Nanobody variants against Autophagy-related protein 8

Our target was Autophagy-related protein 8: MRSKFKDEHPFEKRRAEAERIRKKYDDRVPVICEKVEKSDIPVIDKKKYLVPADLTVGQFVYVIRKRIKLSSERAIFIFVDDVLPPTAALMSSIYEEHKDEDGFLYVTYSGENTFGDLEQYRLE

The starting nanobody, numbered sequentially along its chain, was: EVQLVESGGGVVQPGGSLRLSCAASGFTVGDYMMYWYRQAAGIERELIAAIGDGGRLRYVDSVKGRFTISRDNSENTMYLQMNSLRAEDTGLYYCARLVLRLDEELGIIHISISWGQGTLVTVSS

Co-folded model of the target and the binder:
């Protein structure tokens, strides 16, 4: 998946921004969250999130659901490197393993899942 | 002032059952995401079950089919029914209220967790 954030901002600017965030907010990790292009769920304009080190993936999904005002019966999935992470995993752990060379963690959201267990994401 | 008070812990043999209670004051349990965590000696506190403000239930795989989370809004109390208990279920059990806020302008996510004092569950022969 090609990131619009990467297309719109040069690498050096992205790296400088991630470094500034990490220095200013040392208890947070910088995350870019974008819609999968073909998904029919709502788009949100805000892509950049400063995520607490102790937030779980499931808790992050809850924040995204509320942001896009998705009804509780509609499914949403978060992908990292095209893989559906466990909802109990810490976002900080995902960040350390999957962060981009620019210092941001890139995640995508979709209303469809072709790879994993649908039930673990519905209830947040 | 928010308070959470767990009760119902005790000593039980493997295969037995216990029902834990989390009595809440200062807020309505039905309005928040509520969680049960447990902590075994030498291990970090782990999430085991959740009930969302919409009433939806979630469980980690190790307790699915054995534990049931519920709430009674008229008693302002959350429960954890634990069946088919195993030695590895031994630990201190906490209930928690979680509040998430998004500063939409800055994209900053804030998390606030209120904890109870815990109730001890020991599964031993």
């Amino acid at each position: 998946m090609r990131s619009k954030f990467k297309d719109e901002h040069p690498f050096e600017k992205r790296r400088a921004e991630a470094e500034r965030i990490r220095k200013k907010y040392d208890d947070r990790v910088p995350v870019i969250c974008e819609k999968v292009e073909k998904s029919d769920i709502p788009v949100i304009d805000k892509k950049k999130y400063l995520v607490p080190a102790d937030l779980t993936v499931g808790q992050f999904v809850y924040v995204i659901r509320k942001r896009i005002k998705l009804s509780s019966e509609r499914a949403i999935f978060i992908f990292v490197d095209d893989v559906l992470p466990p909802t109990a995993a810490l976002m900080s752990s995902i960040y350390e393993e999957h962060k981009d060379e620019d210092g941001f963690l890139y995640v995508t959201y979709s209303g469809e899942n072709t790879f994993g267990d649908l039930e673990q994401y519905r209830l947040e | 002032e928010v308070q959470l008070v767990e009760s119902g812990g005790g000593v039980v043999q493997p295969g037995g059952s216990l029902r834990l209670s989390c009595a809440a004051s200062g807020f309505t349990v039905g309005d928040y995401m509520m969680y049960w965590y447990r902590q075994a000696a030498g291990i970090e506190r782990e999430l085991i079950a959740a009930i969302g403000d919409g009433g939806r239930l979630r469980y980690v795989d190790s307790v699915k089919g054995r534990f049931t989370i519920s709430r009674d809004n008229s008693e302002n109390t959350m429960y954890l029914q634990m069946n088919s208990l195993r030695a590895e279920d031994t630990g201190l059990y906490y209930c928690a209220r979680l509040v998430l806020r998004l500063d939409e302008e800055l994209g900053i996510i804030h998390i606030s967790i209120s904890w109870g004092q815990g109730t001890l569950v020991t599964v031993s022969s």

Every structure and outcome here was predicted by computation, and none rests on a binding measurement.

The first variant combined Y35G, D53S and G107S in the binder, and it ranked worse than the start. Y35 in CDR1 and D53 in CDR2 had only grazed the target's Q59 and Y62, respectively, while G107 in CDR3 had made a backbone-to-backbone hydrogen bond with target L50. The variant could not be placed reliably on the target, and no single edit could be blamed.

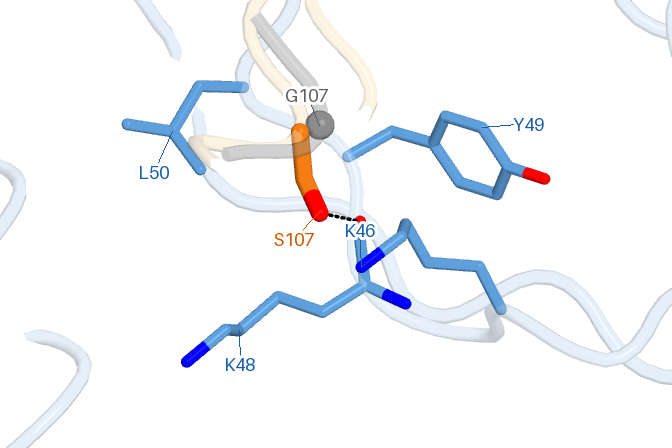
G107S is shown near target K46, K48, Y49 and L50, with the old residue in gray, the new one in orange and the target's residues in blue. In every panel, a dashed line is a polar contact in that particular model; some don't hold up in repeat predictions, and the text doesn't count them.

M33L, in CDR1, ranked better and was carried forward. Both methionine and leucine rested against the target's Y62, while elsewhere the binder's R58 stopped packing against target E124. Leucine is branched and less flexible, so it may have offered the aromatic ring a steadier surface, although the contacts alone did not explain the gain.

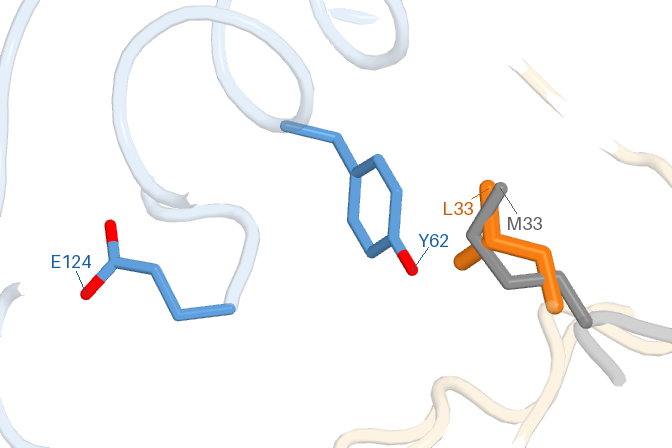
M33L is shown with target Y62 and E124.

With L100I, in CDR3, the ranking hardly moved, so leucine stayed. Either isomer lay against target Q59, Y62 and V63, which suggested that this stretch of helix tolerated a change of branching in a hydrophobic side chain of the same size.

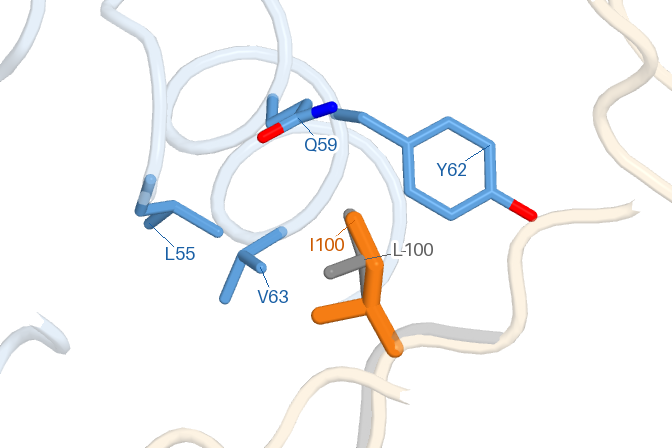
L100I appears among target L55, Q59, Y62 and V63.

Back in CDR1, L33W ranked worse than the best design so far. Leucine had leaned on target Y62, whereas tryptophan gave no dependable model of the complex. You might expect two aromatic rings to pair well, but the indole was probably too bulky for this spot.

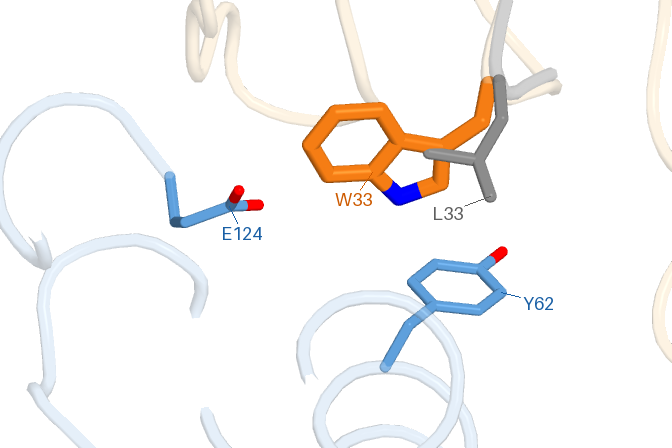
L33W is drawn beside target Y62 and E124.

The CDR2 edits D53W, R56N and R58L together ranked worse. In the best design so far, D53 touched and hydrogen-bonded to target Y62 and formed a salt bridge with target K66. R56 lay against target E124, and R58 made only glancing contacts. The variant's binding arrangement was uncertain. Losing the aspartate's polar partners may have hurt, but that edit was not tested alone.

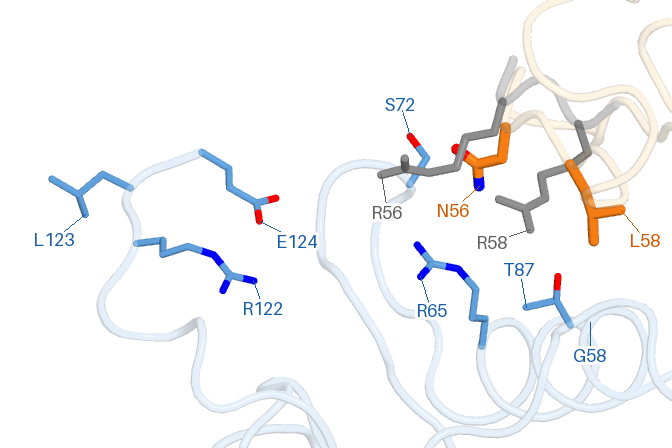
R56N and R58L are shown with target residues including R65, S72, T87 and E124.

L106E ranked about the same and was not kept. This CDR3 leucine had merely brushed target Y25, K46 and L50. Glutamate formed a salt bridge with target R20 and a hydrogen bond with target Y25, while the binder's H110 lost its hydrogen bond to target R28. That loss, or the cost of drawing a charge out of water, may have offset the new bonds.

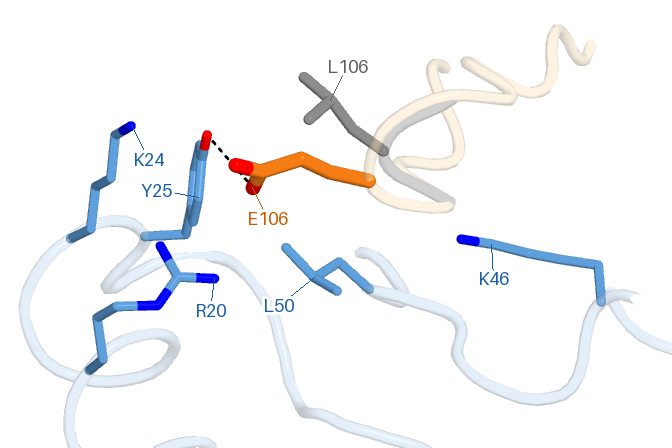
L106E is seen with target R20, K24, Y25, K46 and L50.

One position along, G107L ranked far worse. Glycine had hydrogen-bonded to the backbone of L50, on a strand of the target, and with leucine no trustworthy complex emerged. Pairing with a strand brings two backbones close together, so a large side chain probably either lacked room or disfavored the shape that glycine allowed.

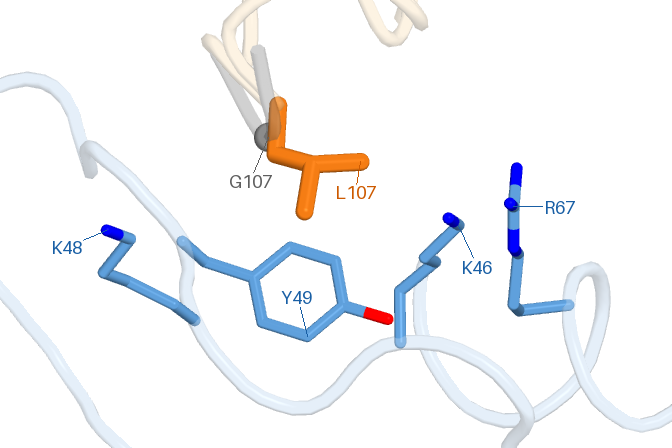
G107L is shown near target K46, K48, Y49 and R67.

E105N left the ranking essentially unchanged, and glutamate was retained. E105, in CDR3, had used its backbone to hydrogen-bond to target K46, whereas asparagine scarcely reached that lysine. Apparently neither the bond nor the negative charge mattered much.

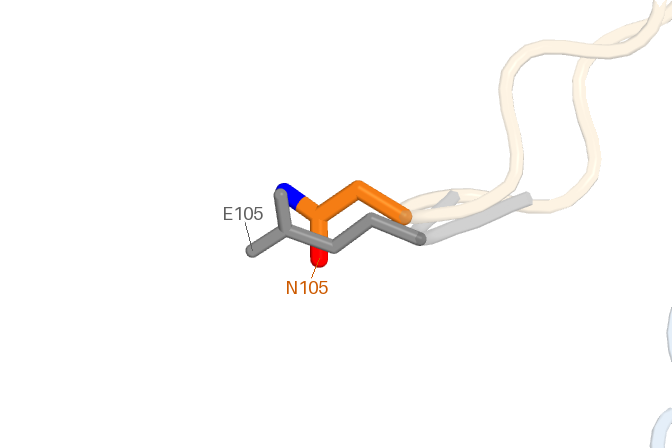
E105N is shown with no target residue near enough to draw.

The variant with D53E, L100V and E105D ranked worse. E53 preserved the interactions with target Y62 and K66, and D105 kept the backbone hydrogen bond to target K46. V100 still met target Y62 and V63 but no longer reached Q59, and the binder's H110 lost its bond to target R28. Valine may have covered the helix less fully, though its effect could not be separated from those of the other edits.

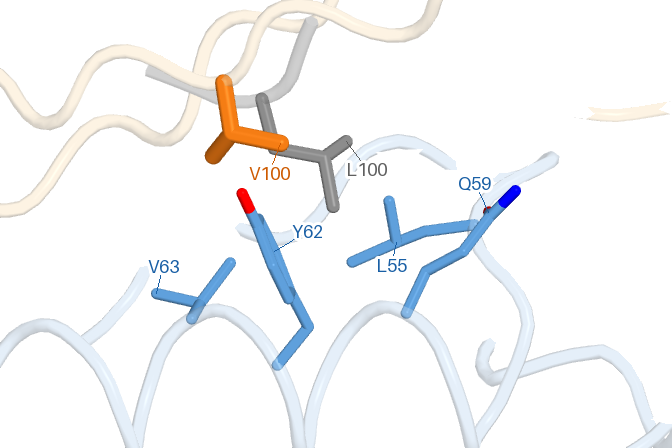
L100V is drawn with target L55, Q59, Y62 and V63.

Next came I111K in CDR3, which ranked better and joined M33L in the best design so far. Isoleucine had rested against target P52, D54 and L55. Lysine concentrated on D54, lying against it, hydrogen-bonding to its backbone and forming a salt bridge with its side chain. Giving this acidic loop residue a positive partner seemed to outweigh both the lost hydrophobic contacts and the loss of the bond from binder H110 to target R28.

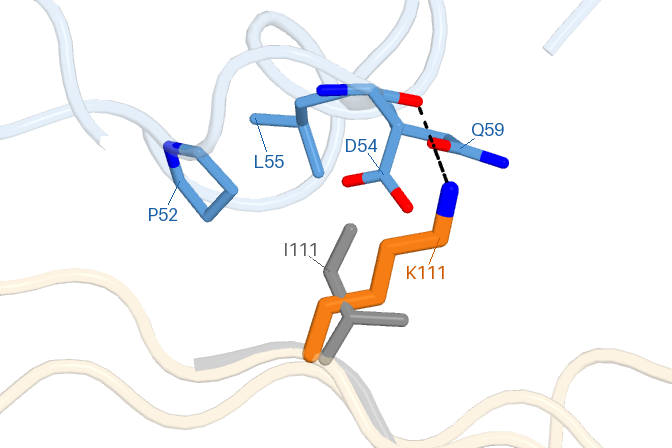
I111K appears with target P52, D54, L55 and Q59.

L98I came out roughly level with the best design so far and was set aside. Leucine, near the start of CDR3, had packed against target Q59, and isoleucine only skimmed it. That contact therefore looked like a minor contributor.

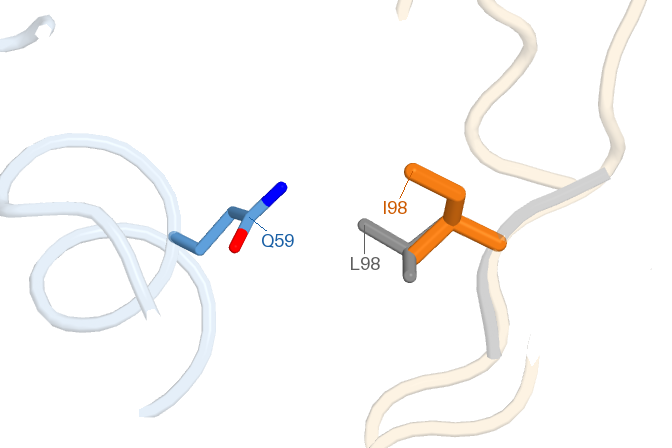
L98I is shown beside target Q59.

Y35V, G52D and R58D together ranked far better, and all three were carried forward. V35 gave up the hydrogen bond that tyrosine had by then made to target Q59. D52 settled against target Y62, where glycine had had no lasting contact. At binder position 58, arginine's salt bridge to target E124 gave way to a hydrogen bond from aspartate to target T87.

The neighbors changed too. The binder's R56 now lay against target R65 and its framework V60 against target A88, while its D53 stopped packing against target Y62. CDR2 may have found a better seat along the target's helix and the nearby loop, but the gain belonged to the three edits as a group.

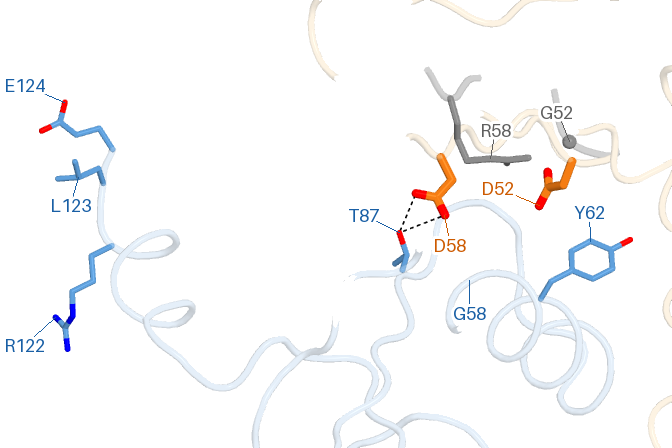
R58D and G52D are shown with target residues including G58, Y62, T87 and E124.

E105A made no real difference to the ranking and was not adopted. The backbone hydrogen bond to target K46 faded to a light touch, and the binder's L102 came away from target V63. As with asparagine, the result suggested that little depended on this glutamate.

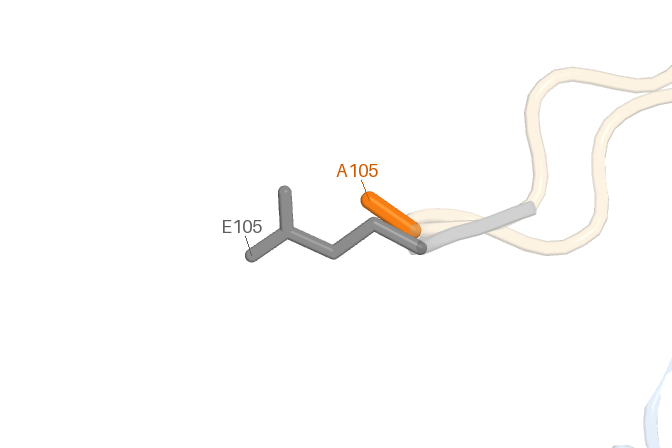
E105A appears alone, with no target residue within drawing distance.

Combining Y59V, L106W and I109T gave a variant that ranked far worse. Binder position 59 lost only a faint contact with target T87. W106 spread over target I21, K48, Y49 and L50, where leucine had been only lightly engaged, and the binder's E104 gained a backbone hydrogen bond to target K46.

Now consider the binder's I109. It had nestled among target P52, L55, F60 and V63, with its backbone hydrogen-bonded to target R28 and L50. Threonine kept only the bond to R28. Putting a smaller, polar side chain at this hydrophobic pocket was the likeliest cause of the drop, although no variant isolated it.

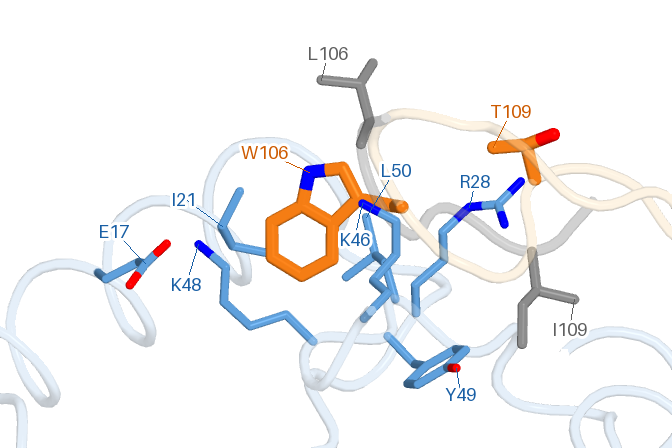
I109T and L106W are drawn with target residues including I21, R28, K48, Y49 and L50.

L98T ranked on a par with the best design so far, and leucine again stayed. Threonine made only slight contact with target Q59, against which leucine had packed. Meanwhile the binder's D53 replaced its L33 in packing against target Y62, with no evident net effect.

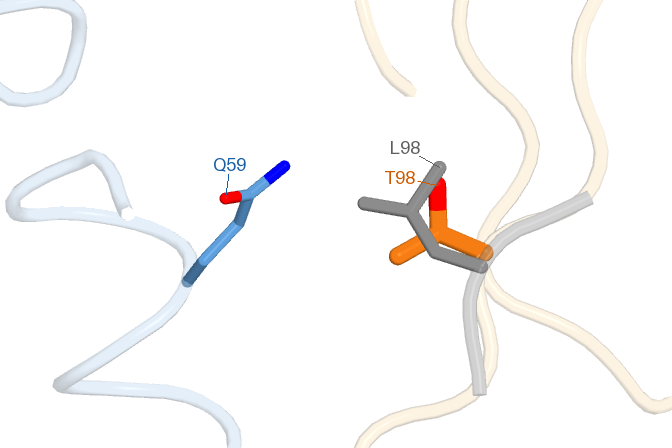
L98T is seen next to target Q59.

A variant carrying L98N, L100V and G107A ranked worse. N98 exchanged packing for a hydrogen bond with target Q59, and A107 preserved the backbone bond to target L50. V100 held on to target L55 and V63 but lost Q59 and Y62.

Elsewhere, the binder's L33 moved from target Y62 to Q59, its D53 lost the hydrogen bond to target Y62, and its K111 lost the salt bridge to target D54, although its H110 regained the bond to target R28. Both variants containing V100 thus ranked worse, hinting that valine was too short, but each carried other edits.

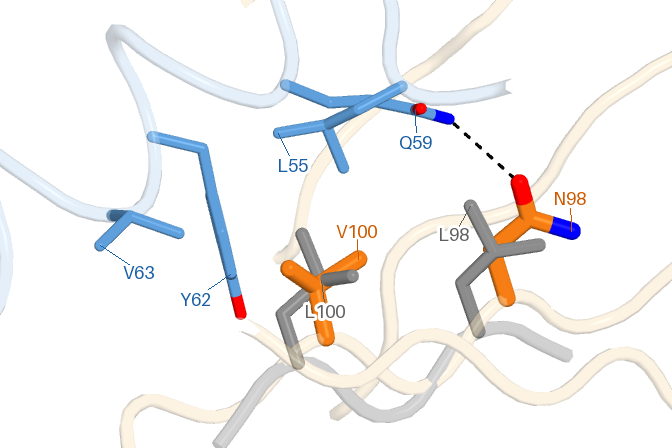
L100V and L98N are shown with target L55, Q59, Y62 and V63.

D58S ranked worse, so aspartate remained. D58 had hydrogen-bonded to target T87, and serine made no persistent contact with the target. Serine can form hydrogen bonds too, but it probably lacked the reach or the charge for this one. This comparison supported aspartate here, without showing how much of the earlier combined gain it had supplied.

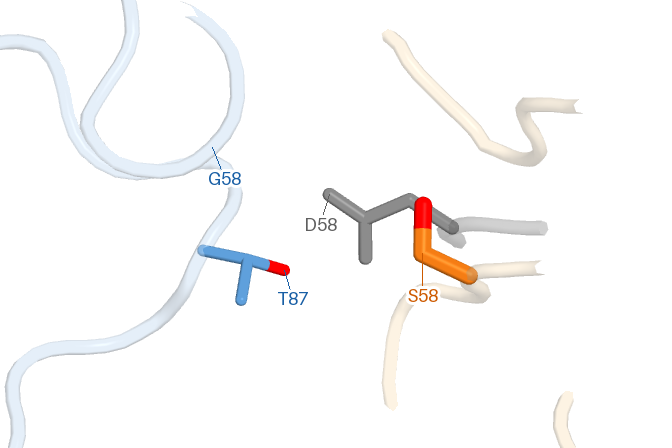
D58S is drawn with target G58 and T87.

The best design overall carried M33L, Y35V, G52D, R58D and I111K, and it ranked far better than the start, with a confidently predicted interface. Its sequence was: EVQLVESGGGVVQPGGSLRLSCAASGFTVGDYLMVWYRQAAGIERELIAAIDDGGRLDYVDSVKGRFTISRDNSENTMYLQMNSLRAEDTGLYYCARLVLRLDEELGIIHKSISWGQGTLVTVSS

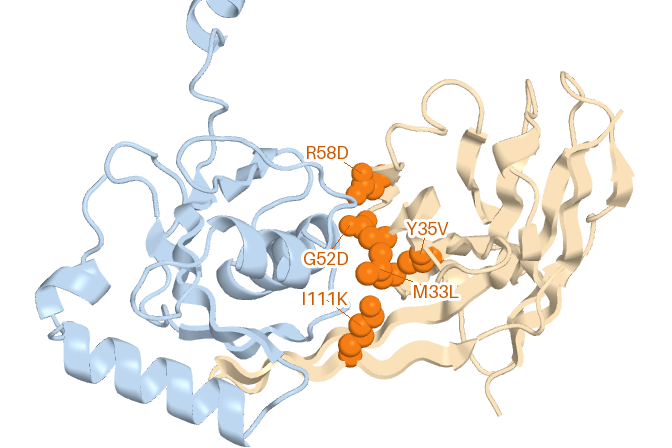
The whole final complex is shown with the target in pale blue, the binder in pale orange and the side chains that differ from the start as orange spheres.

So what did this target want from a binder? The predictions favored a CDR3 that paired with the backbone of target L50 through G107 and I109, with glycine at the first position and a hydrophobic side chain at the second, reaching target P52, L55, F60 and V63. Around them, the binder's I108 covered target Y25, R28 and L50, its L102 met target Y49 and V63, and leucine or isoleucine at its position 100 covered the helix. Complementary charges bordered this core, with binder K111 at target D54, binder E104 at target R67 and binder D53 at target K66.

Outside CDR3, the predictions favored leucine at binder position 33 against target Y62 and aspartate at 58 for target T87, accompanied by V35 and D52. Binder positions 98, 105 and 106 tolerated the single edits tried. The predictions argued against tryptophan at 33 and a bulky residue at 107 and, less certainly because the edits came in groups, against a shorter side chain at 100 or a polar one at 109.